Sequence changes in a nanobody designed against HypA

The target was the bacterial hydrogenase maturation factor HypA: MHEMSIAQSIVDIVEKEMASHGVEQLKAVNISVGKWAAVVPEQLAFCFSMLTADTNMAGATLSIREVPLGYTCSGCGAEFTAGEMSIVCPRCGDTHIDLTSGRELSIESIEVAD

Starting nanobody (VHH), numbered sequentially along the chain: EVQLVESGGGLVQPGGSLRLSCAASGFESDSRVAAWFRQAPGKEREGVSGINSSGSGTYYADSVKGRFTISSDNAKNTVYLQMNSLRPEDTAVYYCARFSRGLSGGPGESGMMYWGKGTLVTVSS

In silico complex, binder last:
């Protein structure tokens, strides 16, 4: 299950960060997920909840921000975003466009109990 | 060895109820975190409900909240899923899952899951 593997990676990273900062309680994890990461947010949050259920992270919220598809045109240098896959530059019509964002899976921050 | 034995699946009318059971044996881990997943024909397996070791923390997918109830009897190493107000979209193979530990004592052991063989639930009029 794809979301379980991703959730495990998130938990491993957060656990290391908490340990290195002496944090005992976790309130939230804020992550960014690219449109092309092929992740179902509800399933990722469910898997995170199951993996943390018996830990000092129990009850923490996994907050997910979706990153749209971002492109750069090699022909004219335009940068643009799209809600779905693009094959042409909207400025000049060139087909030499590169995906520059939208595949991210990264932890932006953690929030700890006061 | 860990064994998960599922029971309680079957054919039921819309609006009906079923109770699924998952009996576990052979644990060498402290963790008793358990979950139910389901897979409808042609769809990805999805999480349905989960419960922590003490039974005090429960989790539900939005699609089943208010209709399904997870519970555990730790003395019997058994987890239950009470499914009420069943609908045709609940038709799926239901899988019991157990974690070896919530967060294990070492890398690669965290999130290790054991699966049952699944039990078919069919909701049809």
């Amino acid at each position: 299950m794809h979301e379980m593997s991703i959730a495990q990676s998130i938990v491993d990273i957060v656990e290391k960060e908490m340990a290195s900062h002496g944090v005992e309680q976790l309130k939230a994890v804020n992550i960014s997920v690219g449109k092309w990461a092929a992740v179902v947010p509800e399933q990722l949050a469910f898997c995170f909840s199951m993996l943390t259920a018996d830990t000092n992270m129990a009850g923490a919220t996994l907050s997910i921000r979706e990153v749209p598809l971002g492109y750069t045109c090699s022909g004219c240098g335009a940068e643009f975003t799209a809600g779905e896959m693009s094959i042409v530059c909207p400025r000049c019509g060139d087909t030499h466009i590169d995906l520059t964002s939208g595949r991210e899976l990264s932890i932006e921050s953690i929030e700890v109990a006061d | 060895e860990v064994q998960l034995v599922e029971s309680g699946g079957g054919l039921v009318q819309p609006g009906g109820s079923l109770r699924l059971s998952c009996a576990a044996s052979g644990f060498e881990s402290d963790s008793r975190v358990a979950a139910w997943f389901r897979q409808a024909p042609g769809k990805e397996r999805e999480g349905v409900s989960g419960i922590n070791s003490s039974g005090s923390g429960t989790y539900y997918a939005d699609s089943v909240k208010g209709r399904f109830t997870i519970s555990s009897d730790n003395a019997k190493n058994t987890v239950y899923l009470q499914m009420n107000s069943l609908r045709p979209e609940d038709t799926a193979v239901y899988y019991c899952a157990r974690f070896s530990r919530g967060l294990s004592g070492g890398p690669g052991e965290s999130g290790m899951m054991y699966w049952g063989k699944g039990t078919l639930v069919t909701v049809s009029s």

Every structure and binding effect described here was predicted by computation, not measured.

Mutant 1. With Y59L and F99Y, the binder's predicted hold on the target was much weaker than that of the starting design, which remained the current lead. Tyr59 (CDR2) had rested against target Ser49 and Met50, and Phe99 (CDR3) against target Met4, Met50 and Leu51. The mutant had no reliable binding pose. Losing one aromatic ring and adding a hydroxyl to the other could each have disturbed this largely nonpolar surface.

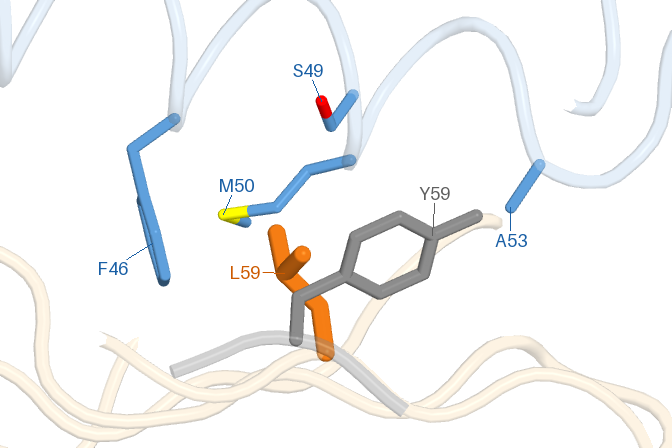
Y59L near target Phe46, Ser49, Met50 and Ala53, with the old side chain in gray, the new one in orange and target residues in blue. The close-ups each come from a single predicted structure, whose polar contacts are dashed; only those that persist from model to model count as bonds in the text.

Mutant 2. In silico, the affinity of the S31Y/F99E mutant declined steeply relative to the current lead. Ser31 (CDR1) had only grazed target Asp54, whereas Phe99 had lain among methionine and leucine side chains. No dependable complex emerged. Burying a glutamate there would be costly, although the bulkier Tyr31 may also have contributed.

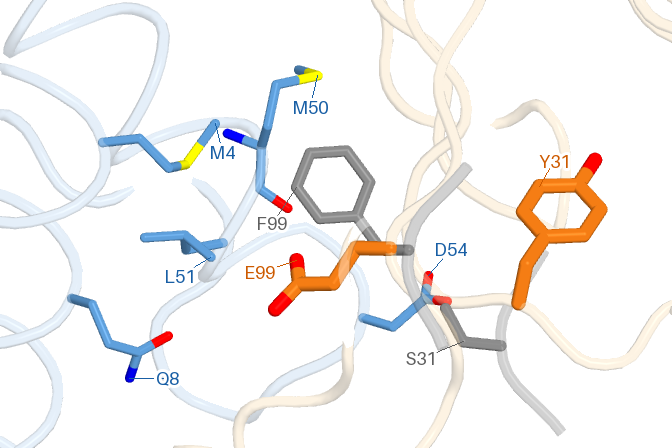
F99E and S31Y, overlaid on the earlier design's pose, with target Met4, Gln8, Met50, Leu51 and Asp54.

Mutant 3. According to the prediction, N52R and G111R made the binder far worse at holding the target. Asn52 (CDR2) had lightly touched target Ala53 and Asp54, and Gly111 (CDR3) had formed a backbone hydrogen bond to target Gln8. The mutant could not be placed with confidence. Two long, charged side chains may have been hard to accommodate, even with an aspartate near one of them.

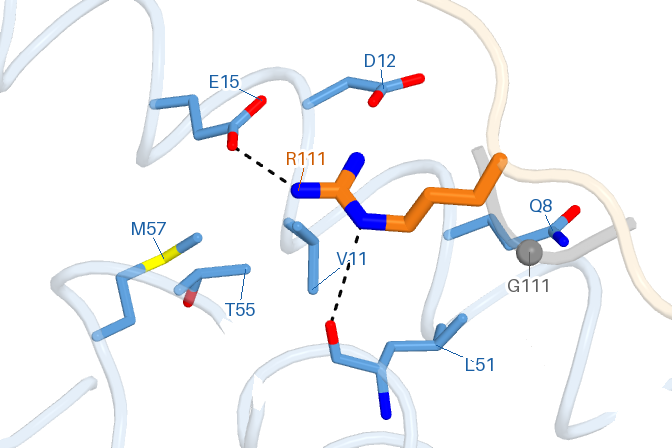
G111R with target Gln8, Val11, Asp12, Glu15, Leu51, Thr55 and Met57.

Mutant 4. Compared with the current lead, the binder carrying V33I and Y59L showed a large loss of predicted affinity. Val33 (CDR1) had sat against target Met50, Ala53 and Asp54, where isoleucine would keep the chemistry but add bulk. The pose was again uncertain. Y59L was shared with mutant 1, which cast suspicion on the loss of the ring without clearing V33I.

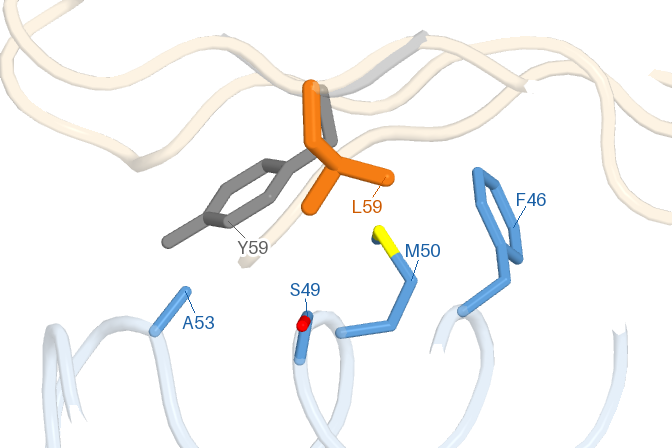
Y59L beside target Phe46, Ser49, Met50 and Ala53.

Mutant 5. In the S31Y/S53A mutant, the modelled hold on the target was much weaker. Binder Ser53 (CDR2) had hydrogen-bonded to target Asp54 through both backbone and side chain, and alanine lacks the hydroxyl needed for the latter. Tyr31 would also bring a large ring toward the same aspartate. Either change might explain why no convincing pose was found.

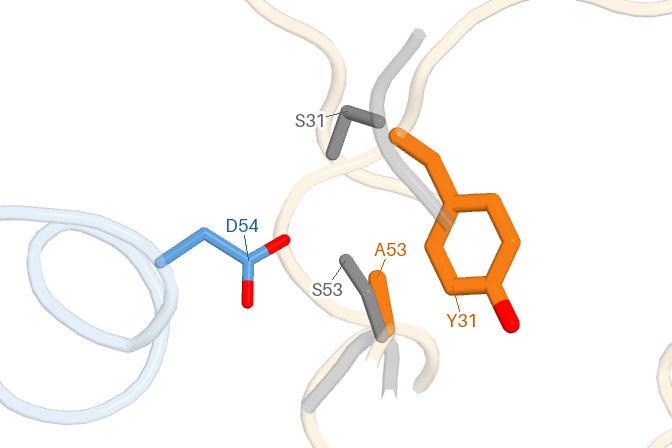
S53A and S31Y, overlaid on the earlier design's pose, with target Asp54.

Mutant 6. The computed affinity of the R32Q/F99D/G111S mutant fell far below that of the current lead, and its pose was unresolved. R32Q (CDR1) removed a positive charge that had brushed target Asp54, and G111S replaced the flexible glycine bonded to target Gln8. As in mutant 2, an acid replaced the Phe99 ring, probably a poor match for the nonpolar target residues around it.

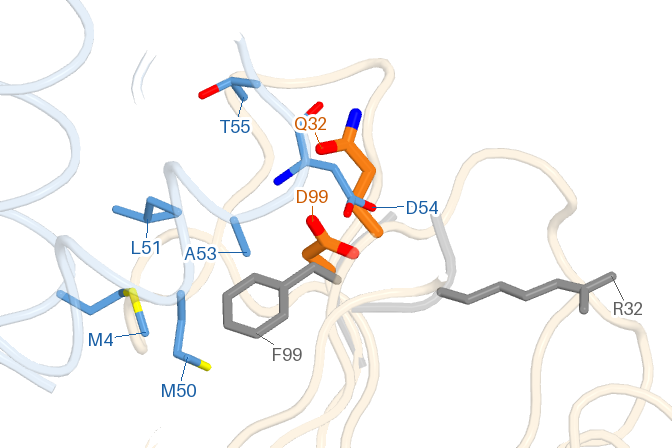
F99D and R32Q, overlaid on the earlier design's pose, with target Met4, Met50, Leu51, Ala53, Asp54 and Thr55.

Mutant 7. Y59L and L103F were predicted to make the binder far worse at holding the target. Leu59 lay against target Phe46 and Met50, giving up the tyrosine's contact with Ser49. Leu103 (CDR3) had met target Thr55, but Phe103 found no steady partner. Framework Phe37 gained target Met4, while Val33 lost target Ala53 and framework Asp62 lost its backbone hydrogen bond to target Glu42. These scattered differences suggested that the binder had settled into a less favorable position.

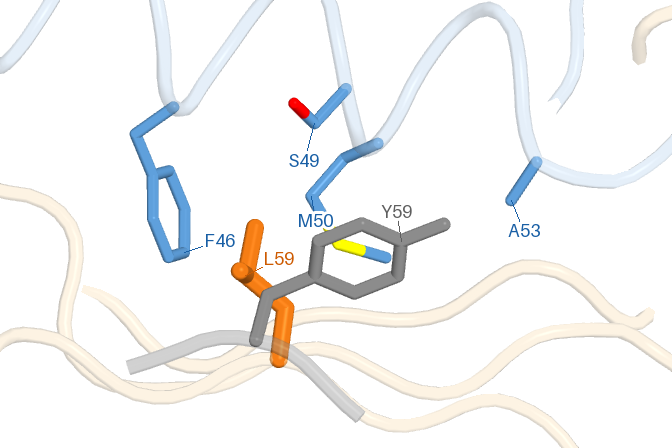
Y59L with target Phe46, Ser49, Met50 and Ala53.

Mutant 8. Relative to the current lead, the binder carrying Y59I, F99S and L103Q showed a steep drop in expected affinity and had no trustworthy pose. Both aromatic rings that had lain on target Met50 were gone, and the leucine beside target Thr55 had become polar. The combined loss of nonpolar surface was a plausible cause.

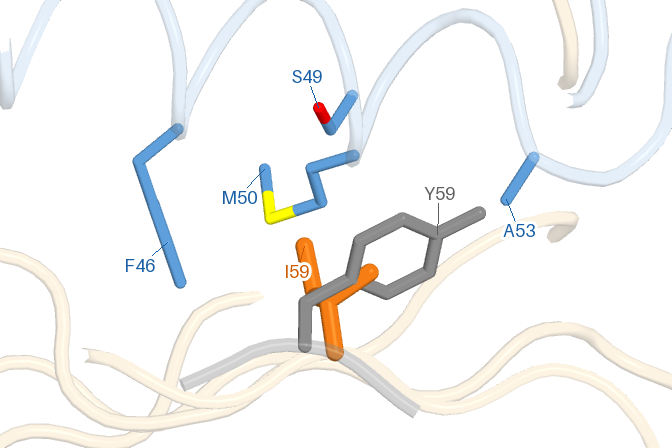
Y59I with target Phe46, Ser49, Met50 and Ala53.

Mutant 9. With Y59D, G102Q and S110L, the predicted grip on the target was much weaker, and no binding mode stood out. In CDR3, Gly102 had made no lasting contact and Ser110 had only skimmed target Gln8 and Asp12. Aspartate would cover target Met50 poorly compared with Tyr59, though the other changes could also have altered the loop's shape.

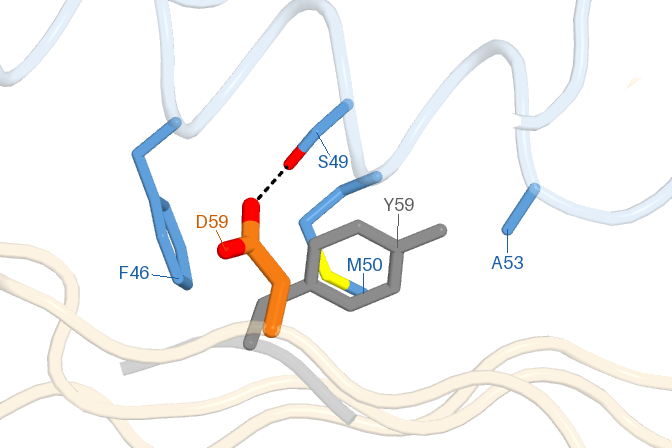
Y59D with target Phe46, Ser49, Met50 and Ala53.

Mutant 10. In silico, the affinity of the V33Y/S53L/L103Y mutant declined sharply from that of the current lead. The changes enlarged the residues facing target Met50, Ala53, Asp54 and Thr55, and S53L removed the hydroxyl that had bonded to Asp54. No reliable pose remained. Crowding and the lost hydrogen bond were both reasonable explanations.

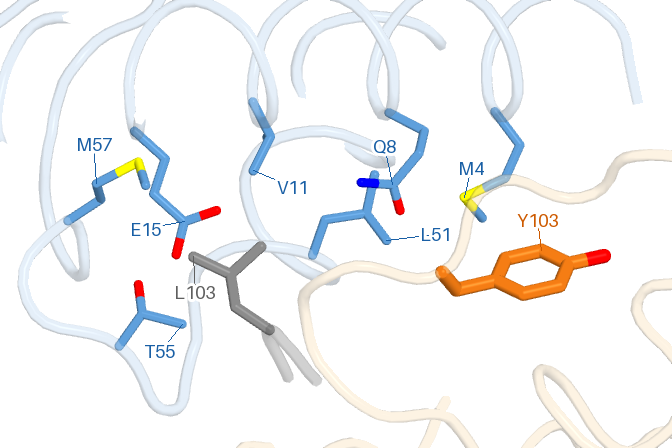
L103Y, overlaid on the earlier design's pose, with target Met4, Gln8, Val11, Glu15, Leu51, Thr55 and Met57.

Mutant 11. According to the prediction, G102E and L103M left the binder much less able to hold the target, with no well-defined complex. Gly102 had lacked a steady partner, and methionine was a mild substitute for the leucine at target Thr55, so the contacts did not explain the result. Replacing the glycine may have restricted the CDR3 backbone.

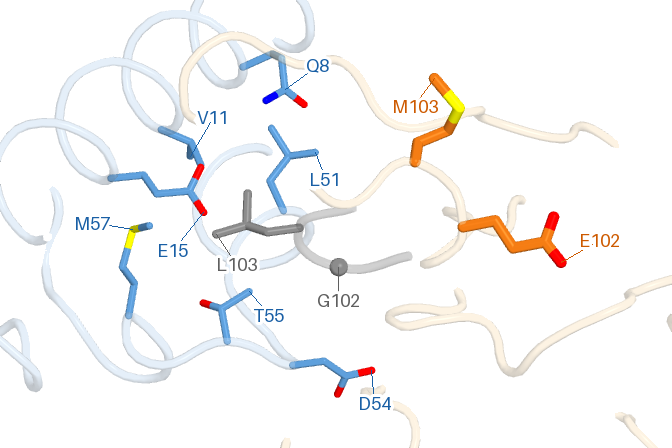
L103M and G102E, overlaid on the earlier design's pose, with target Gln8, Val11, Glu15, Leu51, Asp54, Thr55 and Met57.

Mutant 12. Against the current lead, the binder carrying A34V, L103R and G111Y showed a gain in predicted affinity, and all three changes were carried forward. Tyr111 traded the glycine's backbone hydrogen bond for packing against target Gln8 and Leu51, and Tyr59 additionally reached target Ala53. Neither Val34 (CDR1) nor Arg103 made steady contact, whereas their predecessors had grazed target Met50 and rested on Thr55, respectively. The added nonpolar packing at binder position 111 was the most visible explanation, but no mutant isolated it.

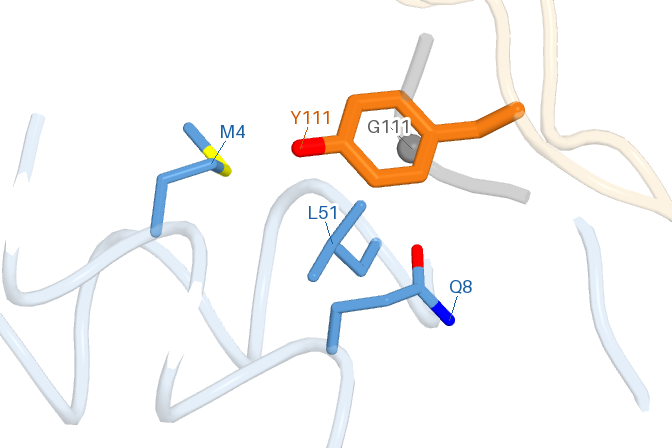
G111Y with target Met4, Gln8 and Leu51.

Mutant 13. In the G50F/N52F/F99A mutant, the computed hold was far weaker than in the new current lead, and the pose was uncertain. In CDR2, Gly50 had lain just within reach of target Phe46 and Met50, and Asn52 against target Ala53. Two phenylalanines may have overfilled this space, while Ala99 would leave a gap over target Met4, Met50 and Leu51.

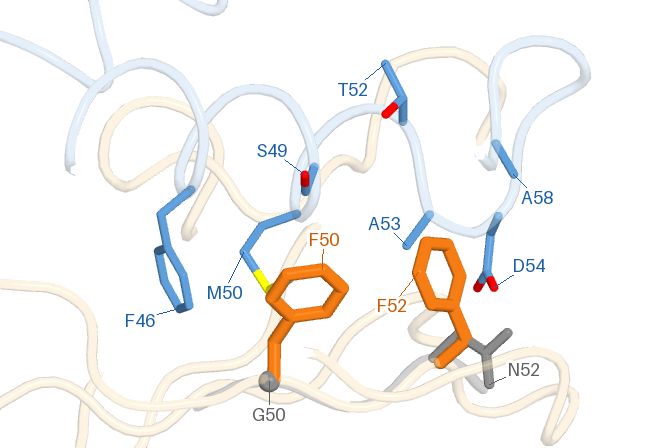
G50F and N52F, overlaid on the earlier design's pose, with target Phe46, Ser49, Met50, Thr52, Ala53, Asp54 and Ala58.

Mutant 14. The modelled affinity of the V33S/N52K/Y59D mutant dropped far below that of the current lead. Ser33 hydrogen-bonded to target Asp54 but gave up the valine's packing. Lys52 kept contact with target Ala53 and bonded to Ser49, while Asp59 met only target Phe46 in place of Ser49, Met50 and Ala53. Tyr111 gained target Thr55, and binder Ser53 lost its backbone bond to Asp54. The new hydrogen bonds apparently could not repay the lost cover over target Met50.

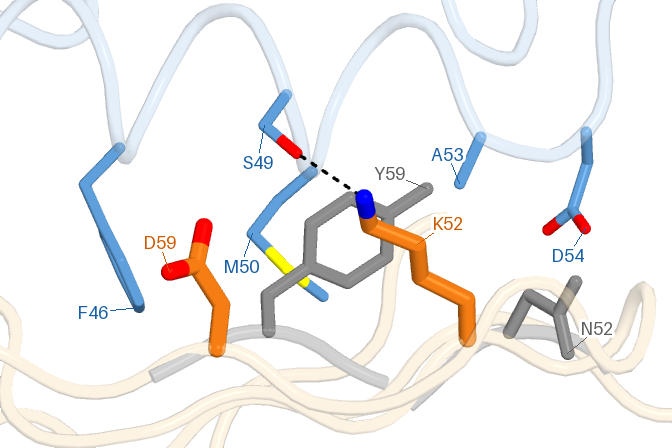
Y59D and N52K with target Phe46, Ser49, Met50, Ala53 and Asp54.

Mutant 15. G50N and Y111I were predicted to make the binder better at holding the target, and this mutant became the current lead. Unlike the glycine, Asn50 packed against target Phe46 and Met50, and it hydrogen-bonded to target Ser49. Ile111 retained target Gln8 and Leu51, so those contacts did not require a ring. Phe37 gained target Met50, Tyr59 shifted from target Met50 and Ala53 to Phe46, and Phe99 lost target Met4. Asparagine may have filled a small gap while satisfying a nearby hydroxyl, but its contribution was not separated from that of Ile111.

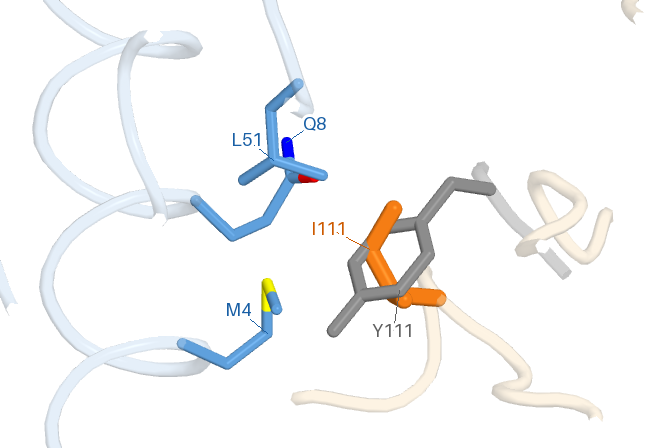
Y111I with target Met4, Gln8 and Leu51.

Mutant 16. Compared with the current lead, the binder carrying A35F and R101K showed a large loss of predicted affinity and no credible pose. Ala35 (CDR1) had fitted against target Phe46 and Met50, probably leaving too little room for a ring. Arg101 (CDR3) had only brushed target Gln8, Val11, Asp12 and Leu51. Lysine preserved its charge, making A35F the likelier, though unproven, cause.

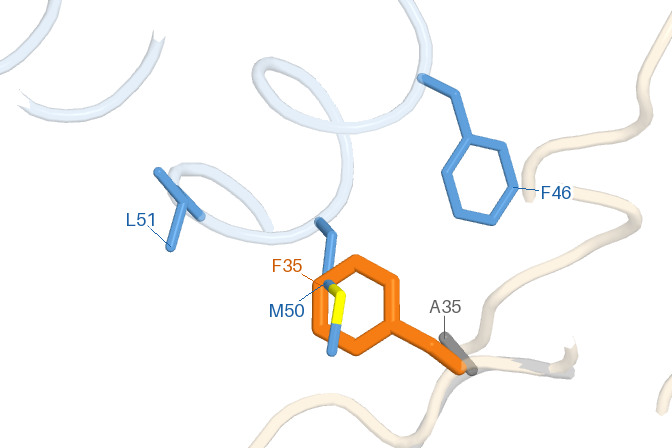
A35F, overlaid on the earlier design's pose, with target Phe46, Met50 and Leu51.

The best design overall was mutant 15, which differed from the start by A34V, G50N, L103R and G111I. It was predicted to bind far better than the starting nanobody, with moderate confidence in the modelled interface.

Final sequence: EVQLVESGGGLVQPGGSLRLSCAASGFESDSRVVAWFRQAPGKEREGVSNINSSGSGTYYADSVKGRFTISSDNAKNTVYLQMNSLRPEDTAVYYCARFSRGRSGGPGESIMMYWGKGTLVTVSS

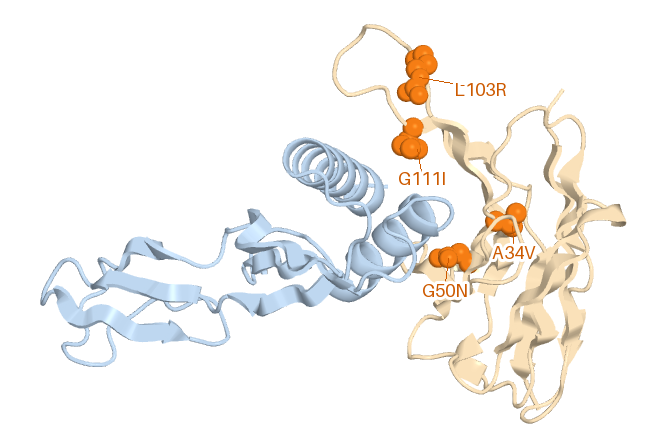
The final complex, with the target in pale blue, the binder in pale orange and side chains differing from the start as orange spheres.

The predictions favored close, largely nonpolar cover of the helical target residues Phe46, Met50 and Leu51. On the binder, this meant compact side chains at Val33 and Ala35, aromatic rings at Phe37, Tyr59 and Phe99, and a modest polar residue, Asn50, that could both pack and bond to target Ser49. A sizeable hydrophobic residue at binder position 111, isoleucine or tyrosine, suited target Gln8 and Leu51, while Met113 covered target Met4. Around this core, binder Ser31 and Ser53 hydrogen-bonded to the target's loop residue Asp54, and the backbones of binder Gly47 and Asp62 to target Gln43 and Glu42, despite the like charges of the latter pair.

The predictions disfavored every mutant that replaced binder Tyr59, Phe99, Val33, Asn52, Ser53 or Gly102, as well as those with large rings at binder positions 31, 35 or 50. Because changes were always made in combination, these preferences remained inferences. The computed results argued most consistently against giving up nonpolar cover of target Met50 or placing acidic side chains beside it.